Nanobody variants against a DUF1330 domain-containing protein

The target is a DUF1330 domain-containing protein from Alphaproteobacteria: MAAYVVNEIVVTEPVRFQTYADQVPAILAKYGGQYVIRGGAPKRVDGAPPPDKLVVLRFENREAARAWRNSPEYLAILPIREATSTSRVYIVDGYDG

The starting nanobody, numbered sequentially along its chain, is: QVQLVESGGGLVQSGDSLRLSCTASGRISDFLFQGWYRQAPGKRRELVADIINGGITLYADSVKGRFTISRDNTKDTVYLQMNSLKPEDTAVYYCNARDRGTKEKYWGKGTQVTVSS

Predicted complex (target, then binder):
Amino acid sequence: MAAYVVNEIVVTEPVRFQTYADQVPAILAKYGGQYVIRGGAPKRVDGAPPPDKLVVLRFENREAARAWRNSPEYLAILPIREATSTSRVYIVDGYDG
Amino acid sequence: QVQLVESGGGLVQSGDSLRLSCTASGRISDFLFQGWYRQAPGKRRELVADIINGGITLYADSVKGRFTISRDNTKDTVYLQMNSLKPEDTAVYYCNARDRGTKEKYWGKGTQVTVSS
Repeated sequence: MAAYVVNEIVVTEPVRFQTYADQVPAILAKYGGQYVIRGGAPKRVDGAPPPDKLVVLRFENREAARAWRNSPEYLAILPIREATSTSRVYIVDGYDG
Repeated sequence: QVQLVESGGGLVQSGDSLRLSCTASGRISDFLFQGWYRQAPGKRRELVADIINGGITLYADSVKGRFTISRDNTKDTVYLQMNSLKPEDTAVYYCNARDRGTKEKYWGKGTQVTVSS
């Protein structure tokens, strides 16, 4: 079952944050992940305000998503994201029908 | 406690070079960011150059190709080599660092750079 990693992001230091964002694709490729949404320019339709950016990553399964998330490569750059943004990050199952 | 001390500022002519130094007092810290900001009179403080995560370098567009940031871990010193200086580079230059673990921010007191035409 495909797994999706969702990251709702509010960027507080855009220039420094970009150095994190630029490194993610290469790491993602190593772990079999792919962008479904990268930024997305969220616009509110109803309810509370959306995040500044939405990132949705697709992995073959939850194990692959966890392998990426806990990878040495990703953990090395994660402090940049944490210092330059606030995020809400979670994993959800895909819909296979 | 970490204190940052800048040096190397001064008055120079357009086209000259200067090298700024920023020395951290005490033990070498594990910094997530180490870099330089500048503030001209009446302007907001702007990021000039940064070493991120111990290796990635970042430059403001206005200084790319002219300024180079580097670090000497054995001396707890970060350098800003400023070449081909222009009058618009005139500002107080501040050293900045951010602790990896605590995310605590440190600022130097600044060093004046003045570039005459």

All structures and effects on binding described here come from computation, and none from experiment.

Mutant 1 carries R98W. In the starting design, the first template, CDR3 residue Arg98 forms a salt bridge with target Glu13, hydrogen-bonds to the backbone of Ala83 and lies near the like-charged Arg16. The change is predicted to impair binding, and no reliable pose emerges. Tryptophan would relieve the repulsion, but losing the salt bridge probably costs more.

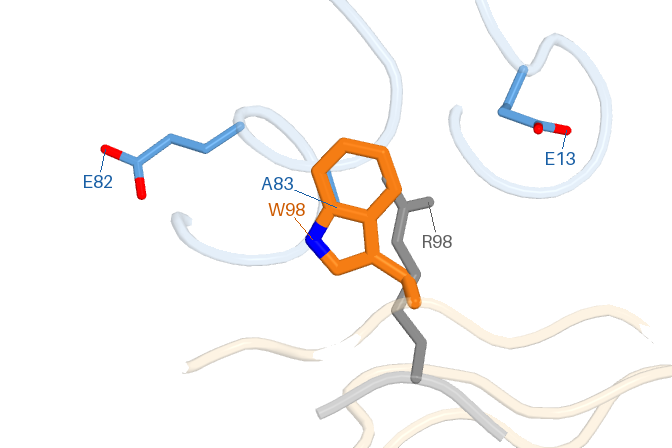
R98W beside target Glu13, Glu82 and Ala83, with the old side chain gray, the new one orange and target residues blue. Dashes in these pictures mark polar contacts in a single prediction; the text counts only contacts that most of the models share.

Mutant 2 combines L32R+L58R. Leu32 in CDR1 rests against target Pro79 and Ile80, and Leu58 in CDR2 against Val15 and Arg16. The mutant is far inferior by the score and cannot be placed with confidence. Both changes put charge into nonpolar contacts, and Arg58 may repel target Arg16, but their effects cannot be separated.

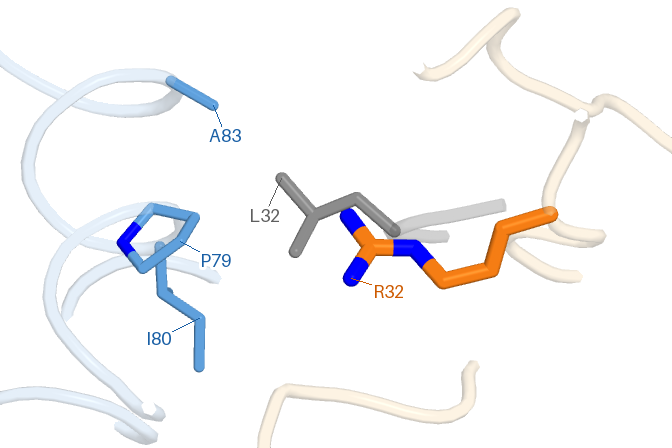
L32R with target Pro79, Ile80 and Ala83.

Mutant 3, D50T+L58H, alters two CDR2 residues that meet target Arg16: Asp50 through a salt bridge, and Leu58 through packing that extends to Val15. It is predicted to bind much worse, with an uncertain pose. Threonine cannot balance the arginine's charge and histidine is more polar than leucine, so either could be responsible.

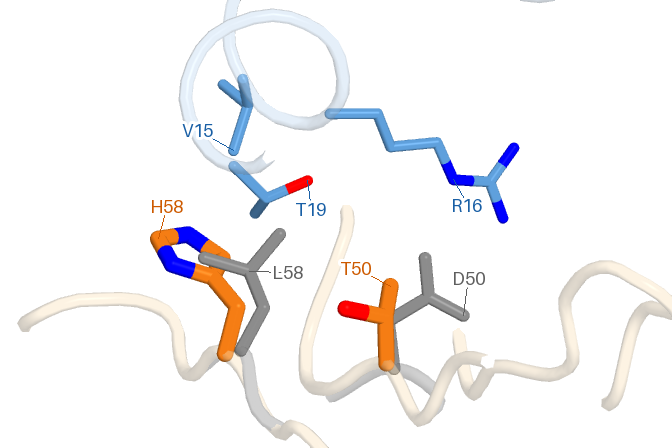
D50T+L58H with target Val15, Arg16 and Thr19.

Mutant 4 is N53S+K103S. Asn53 in CDR2 hydrogen-bonds to the backbone of target Ala76 and touches Ile80, while Lys103 in CDR3 lies against Ala83. The pair is predicted to impair binding severely and yields no dependable model. The serines may be too short to keep these contacts.

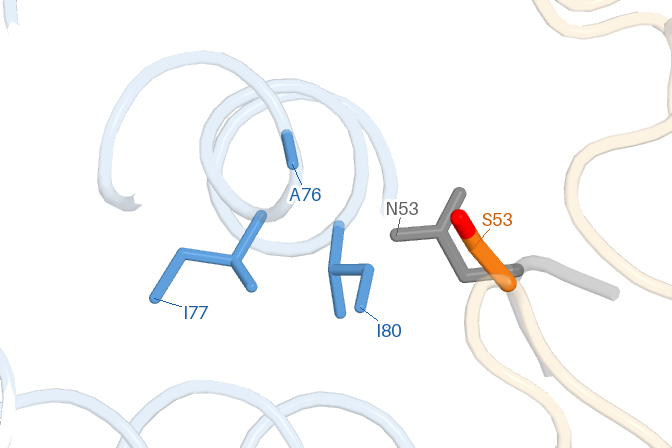
N53S with target Ala76, Ile77 and Ile80.

Mutant 5 introduces F33L+I56M. Phe33 in CDR1 packs against target Arg16, Ala83 and Thr84, and Ile56 in CDR2 against Thr19. The mutant is superior by the score and becomes the template. The pose shifts: Leu33 only grazes Arg16 and Ala83, whereas Met56 reaches Arg16, Thr19 and Ile80. Binder Leu32 trades Ile80 for Glu82 and Ala83, Ile52 trades Thr19 for Pro79, and framework Tyr37 loses its hydrogen bond to Arg16. A smaller residue at 33 and a longer, flexible one at 56 may together let the nanobody settle better on the helices, though neither can be credited alone.

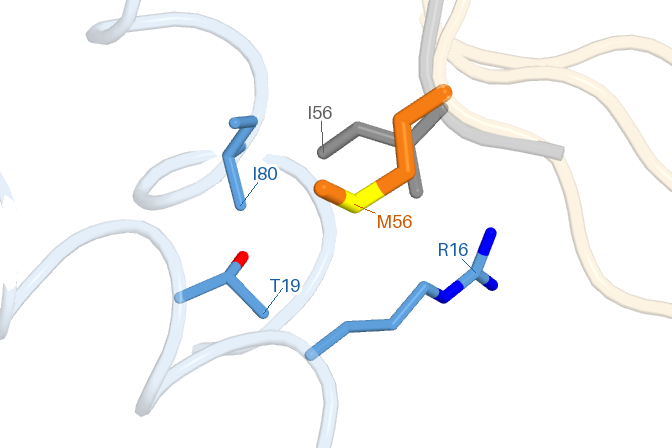
I56M with target Arg16, Thr19 and Ile80.

Mutant 6 carries L32F. In the template, Leu32 sits against target Pro79, Glu82 and Ala83. Predicted binding is much worse, and the pose is unresolved. Phenylalanine is also hydrophobic, so its larger, rigid ring is the likely difficulty on this helical surface.

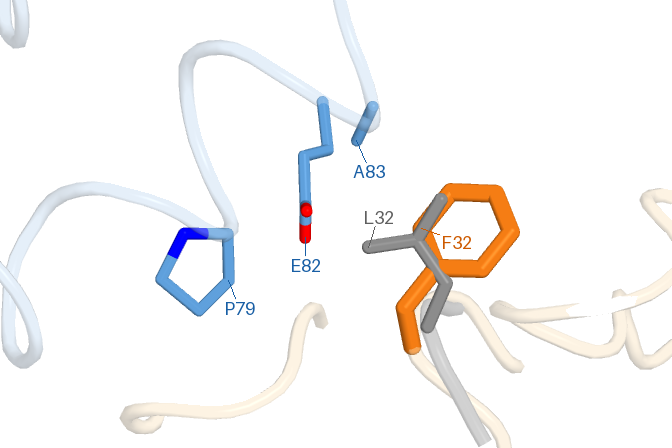
L32F with target Pro79, Glu82 and Ala83.

Mutant 7, L32P+L33P, replaces both CDR1 leucines, the first packed against target Pro79, Glu82 and Ala83 and the second just brushing Arg16 and Ala83. It is far inferior by the score, with no trustworthy pose. Consecutive prolines remove backbone amide hydrogens and restrict the loop, which may distort it as well as costing the Leu32 contacts.

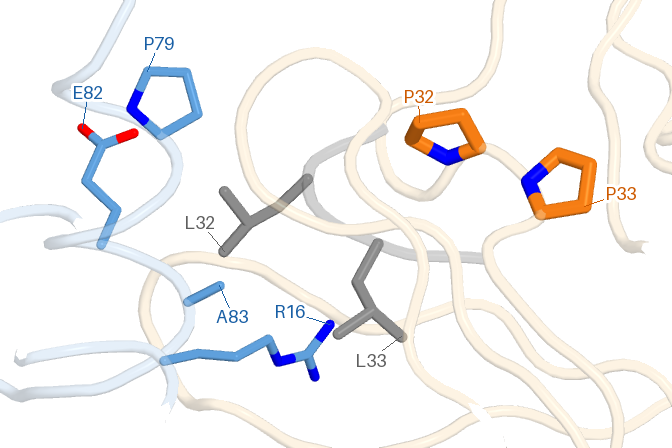
L32P+L33P with target Arg16, Pro79, Glu82 and Ala83.

Mutant 8 is N53K, at a CDR2 position where asparagine now touches target Pro79. The change is predicted to improve binding and is kept in the template. Lys53 also touches Pro79 and gains no new partner, so the contacts do not explain the result. Its longer aliphatic stem may simply cover the proline ring better.

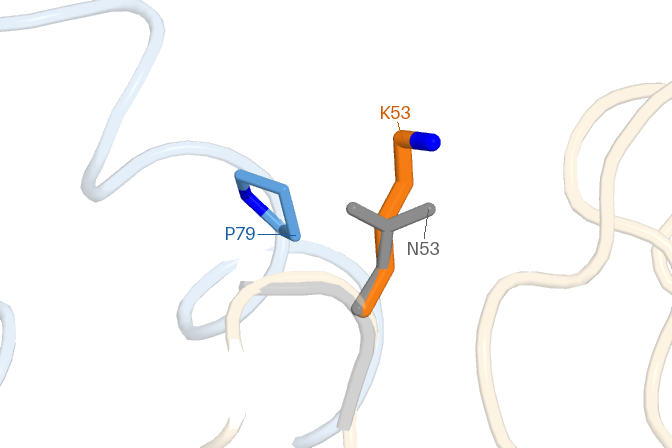
N53K with target Pro79.

Mutant 9 carries R100L. In the template, Arg100 of CDR3 forms a salt bridge with target Glu82. The mutant is predicted to bind far worse and has no well-defined pose. Leucine offers the carboxylate neither charge nor hydrogen bonds, which suggests that this ion pair helps hold the nanobody in place.

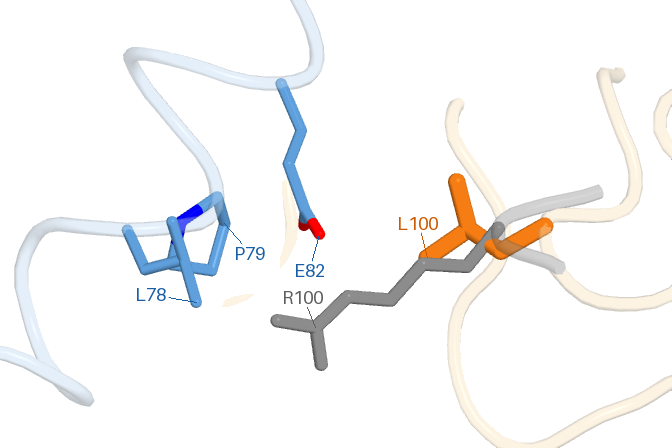
R100L with target Leu78, Pro79 and Glu82.

Mutant 10, L33F, restores the starting residue where Leu33 makes slight contact with target Arg16 and Ala83. The reversal is predicted to impair binding strongly, leaving the pose uncertain. Phenylalanine was accommodated in the starting design, so its effect seems to depend on context: with Lys53, Met56 and the shifted pose, the ring may no longer have room.

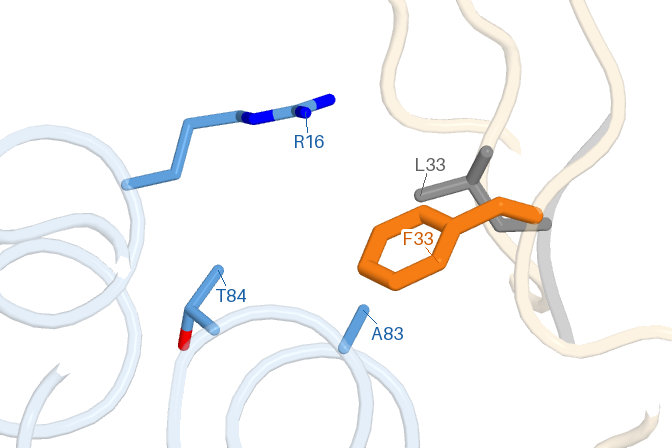
L33F with target Arg16, Ala83 and Thr84.

Mutant 11 combines D50N+L58F. Binder Asp50 pairs with target Arg16 while lying near the like-charged Glu13, and Leu58 packs against Arg16. By the score the mutant is much inferior, and it cannot be positioned reliably. Any relief of repulsion from Glu13 is apparently outweighed by the lost salt bridge, the added bulk at 58, or both.

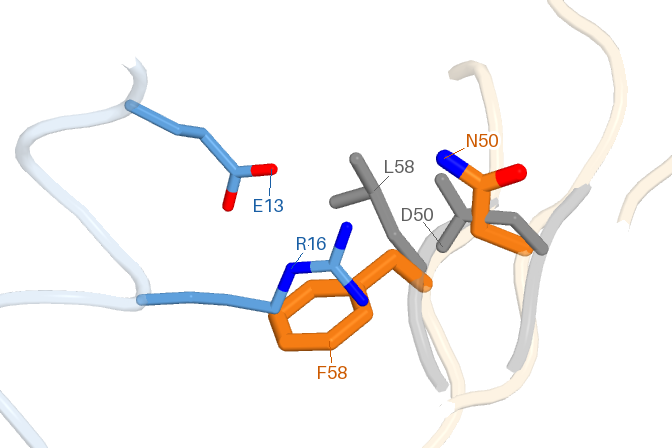
D50N+L58F with target Glu13 and Arg16.

Mutant 12 is L32I+I52V. Leu32 contacts target Pro79, Glu82 and Ala83, and Ile52 in CDR2 contacts Arg16, Pro79 and Ala83. These conservative changes are predicted to impair binding greatly and give no convincing pose. One moves a branch point and the other removes a carbon, so packing here may depend on exact shape at one or both positions.

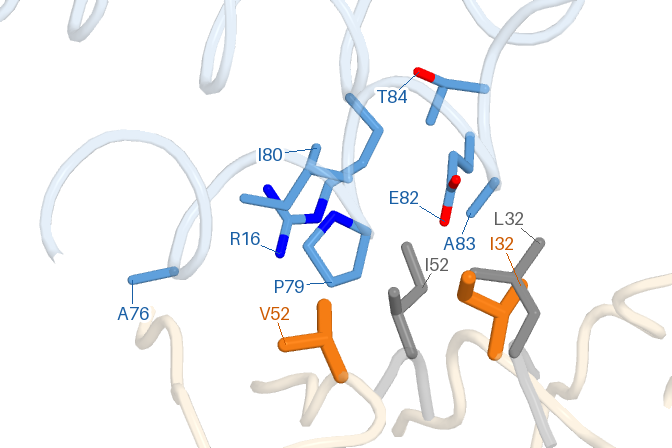
L32I+I52V with target Arg16, Pro79, Ile80, Glu82 and Ala83.

Mutant 13 introduces I52Q+M56L. Ile52 lies against target Arg16, Pro79 and Ala83, and Met56 spans Arg16, Thr19 and Ile80. The mutant is predicted to bind much worse, and its placement is doubtful. Glutamine brings a polar amide into largely nonpolar packing, and leucine lacks the reach of methionine; either may contribute.

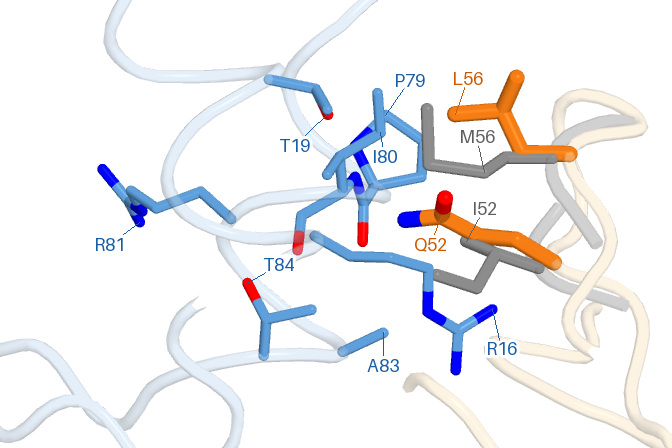
I52Q+M56L with target Arg16, Thr19, Pro79, Ile80 and Ala83.

Mutant 14 carries D50Q+R98W. Asp50 bridges to target Arg16 close to Glu13, while Arg98 now only skims Glu82 and Ala83. The pair is far inferior by the score, with no reliable complex. Every mutant that neutralizes position 50 fares poorly, consistent with a need for the salt bridge. Each also has a second change, however, and R98W alone was unfavorable in the starting design.

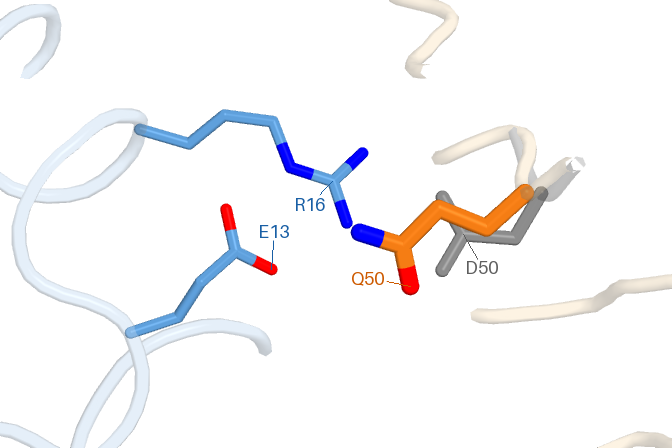
D50Q with target Glu13 and Arg16.

Mutant 15 is L33T, replacing the leucine that lightly touches target Arg16 and Ala83. Predicted binding is essentially unchanged, and the template keeps Leu33. Thr33 retains only a marginal contact with Ala83. The position appears to add little directly and to accept a smaller, polar residue more readily than an aromatic ring.

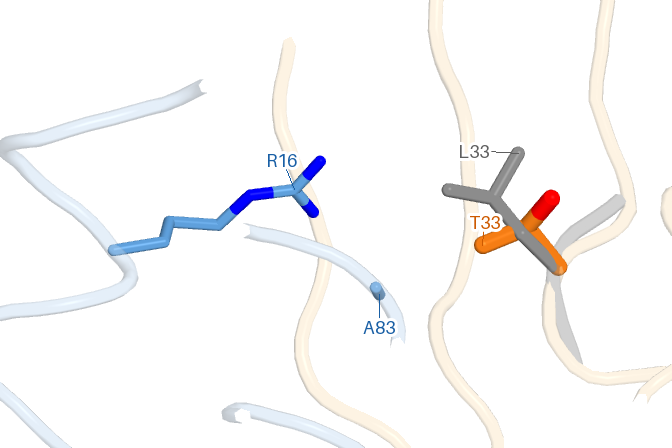
L33T with target Arg16 and Ala83.

Mutant 16 carries I52V alone, shortening the side chain that packs against target Arg16, Pro79 and Ala83. It is predicted to bind far worse, without a credible pose. The extra carbon of isoleucine probably fills space between these residues. This change could account for the result of mutant 12, so the effect of L32I remains unknown.

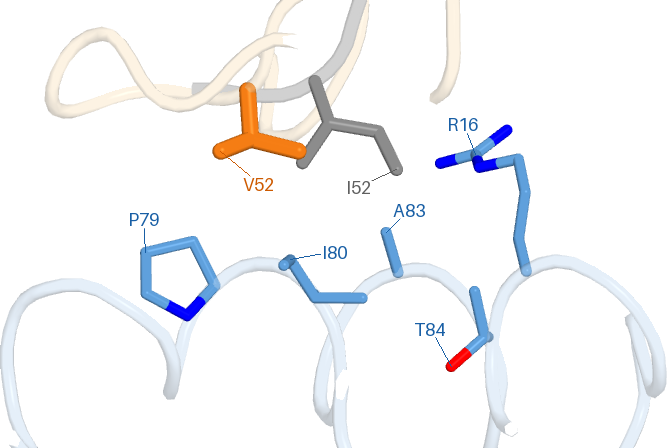
I52V with target Arg16, Pro79, Ile80, Ala83 and Thr84.

The best design is mutant 8, which carries F33L+N53K+I56M. It is predicted to bind far better than the starting nanobody, and its interface is modelled with confidence. Its sequence is: QVQLVESGGGLVQSGDSLRLSCTASGRISDFLLQGWYRQAPGKRRELVADIIKGGMTLYADSVKGRFTISRDNTKDTVYLQMNSLKPEDTAVYYCNARDRGTKEKYWGKGTQVTVSS

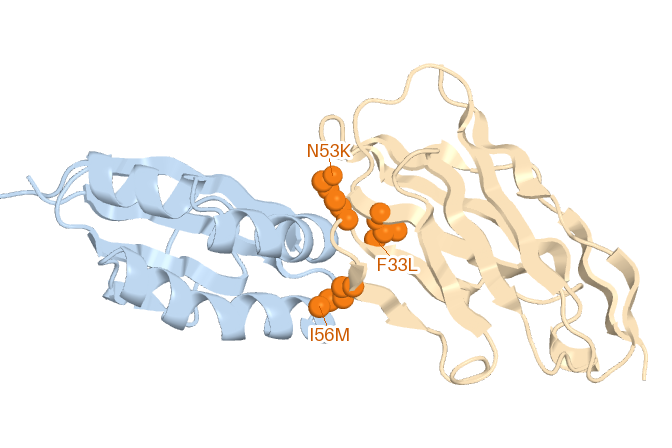
The final complex, with the target pale blue, the nanobody pale orange and side chains that differ from the start as orange spheres.

The predictions favor a binder that packs closely against the helical surface formed by target Arg16, Thr19 and Pro79 to Ala83, supported by two salt bridges. These call for an acidic side chain at binder position 50, facing Arg16, and a basic one at 100, facing Glu82. The packing comes from aliphatic side chains of particular shape: Leu32 on Pro79, Glu82 and Ala83; Ile52 on Arg16, Pro79 and Ala83; flexible Met56 across Arg16, Thr19 and Ile80; and Leu58 on Arg16. Lysine is preferred to asparagine at 53, beside Pro79, and position 33 accepts leucine or threonine.

In the final pose, the clearest things to avoid are phenylalanine at 32 or 33, shortening Ile52 and replacing Arg100 with a nonpolar residue. The predictions also disfavor neutralizing Asp50, replacing Met56 or Leu58, and placing prolines in CDR1, although that evidence comes only from paired changes.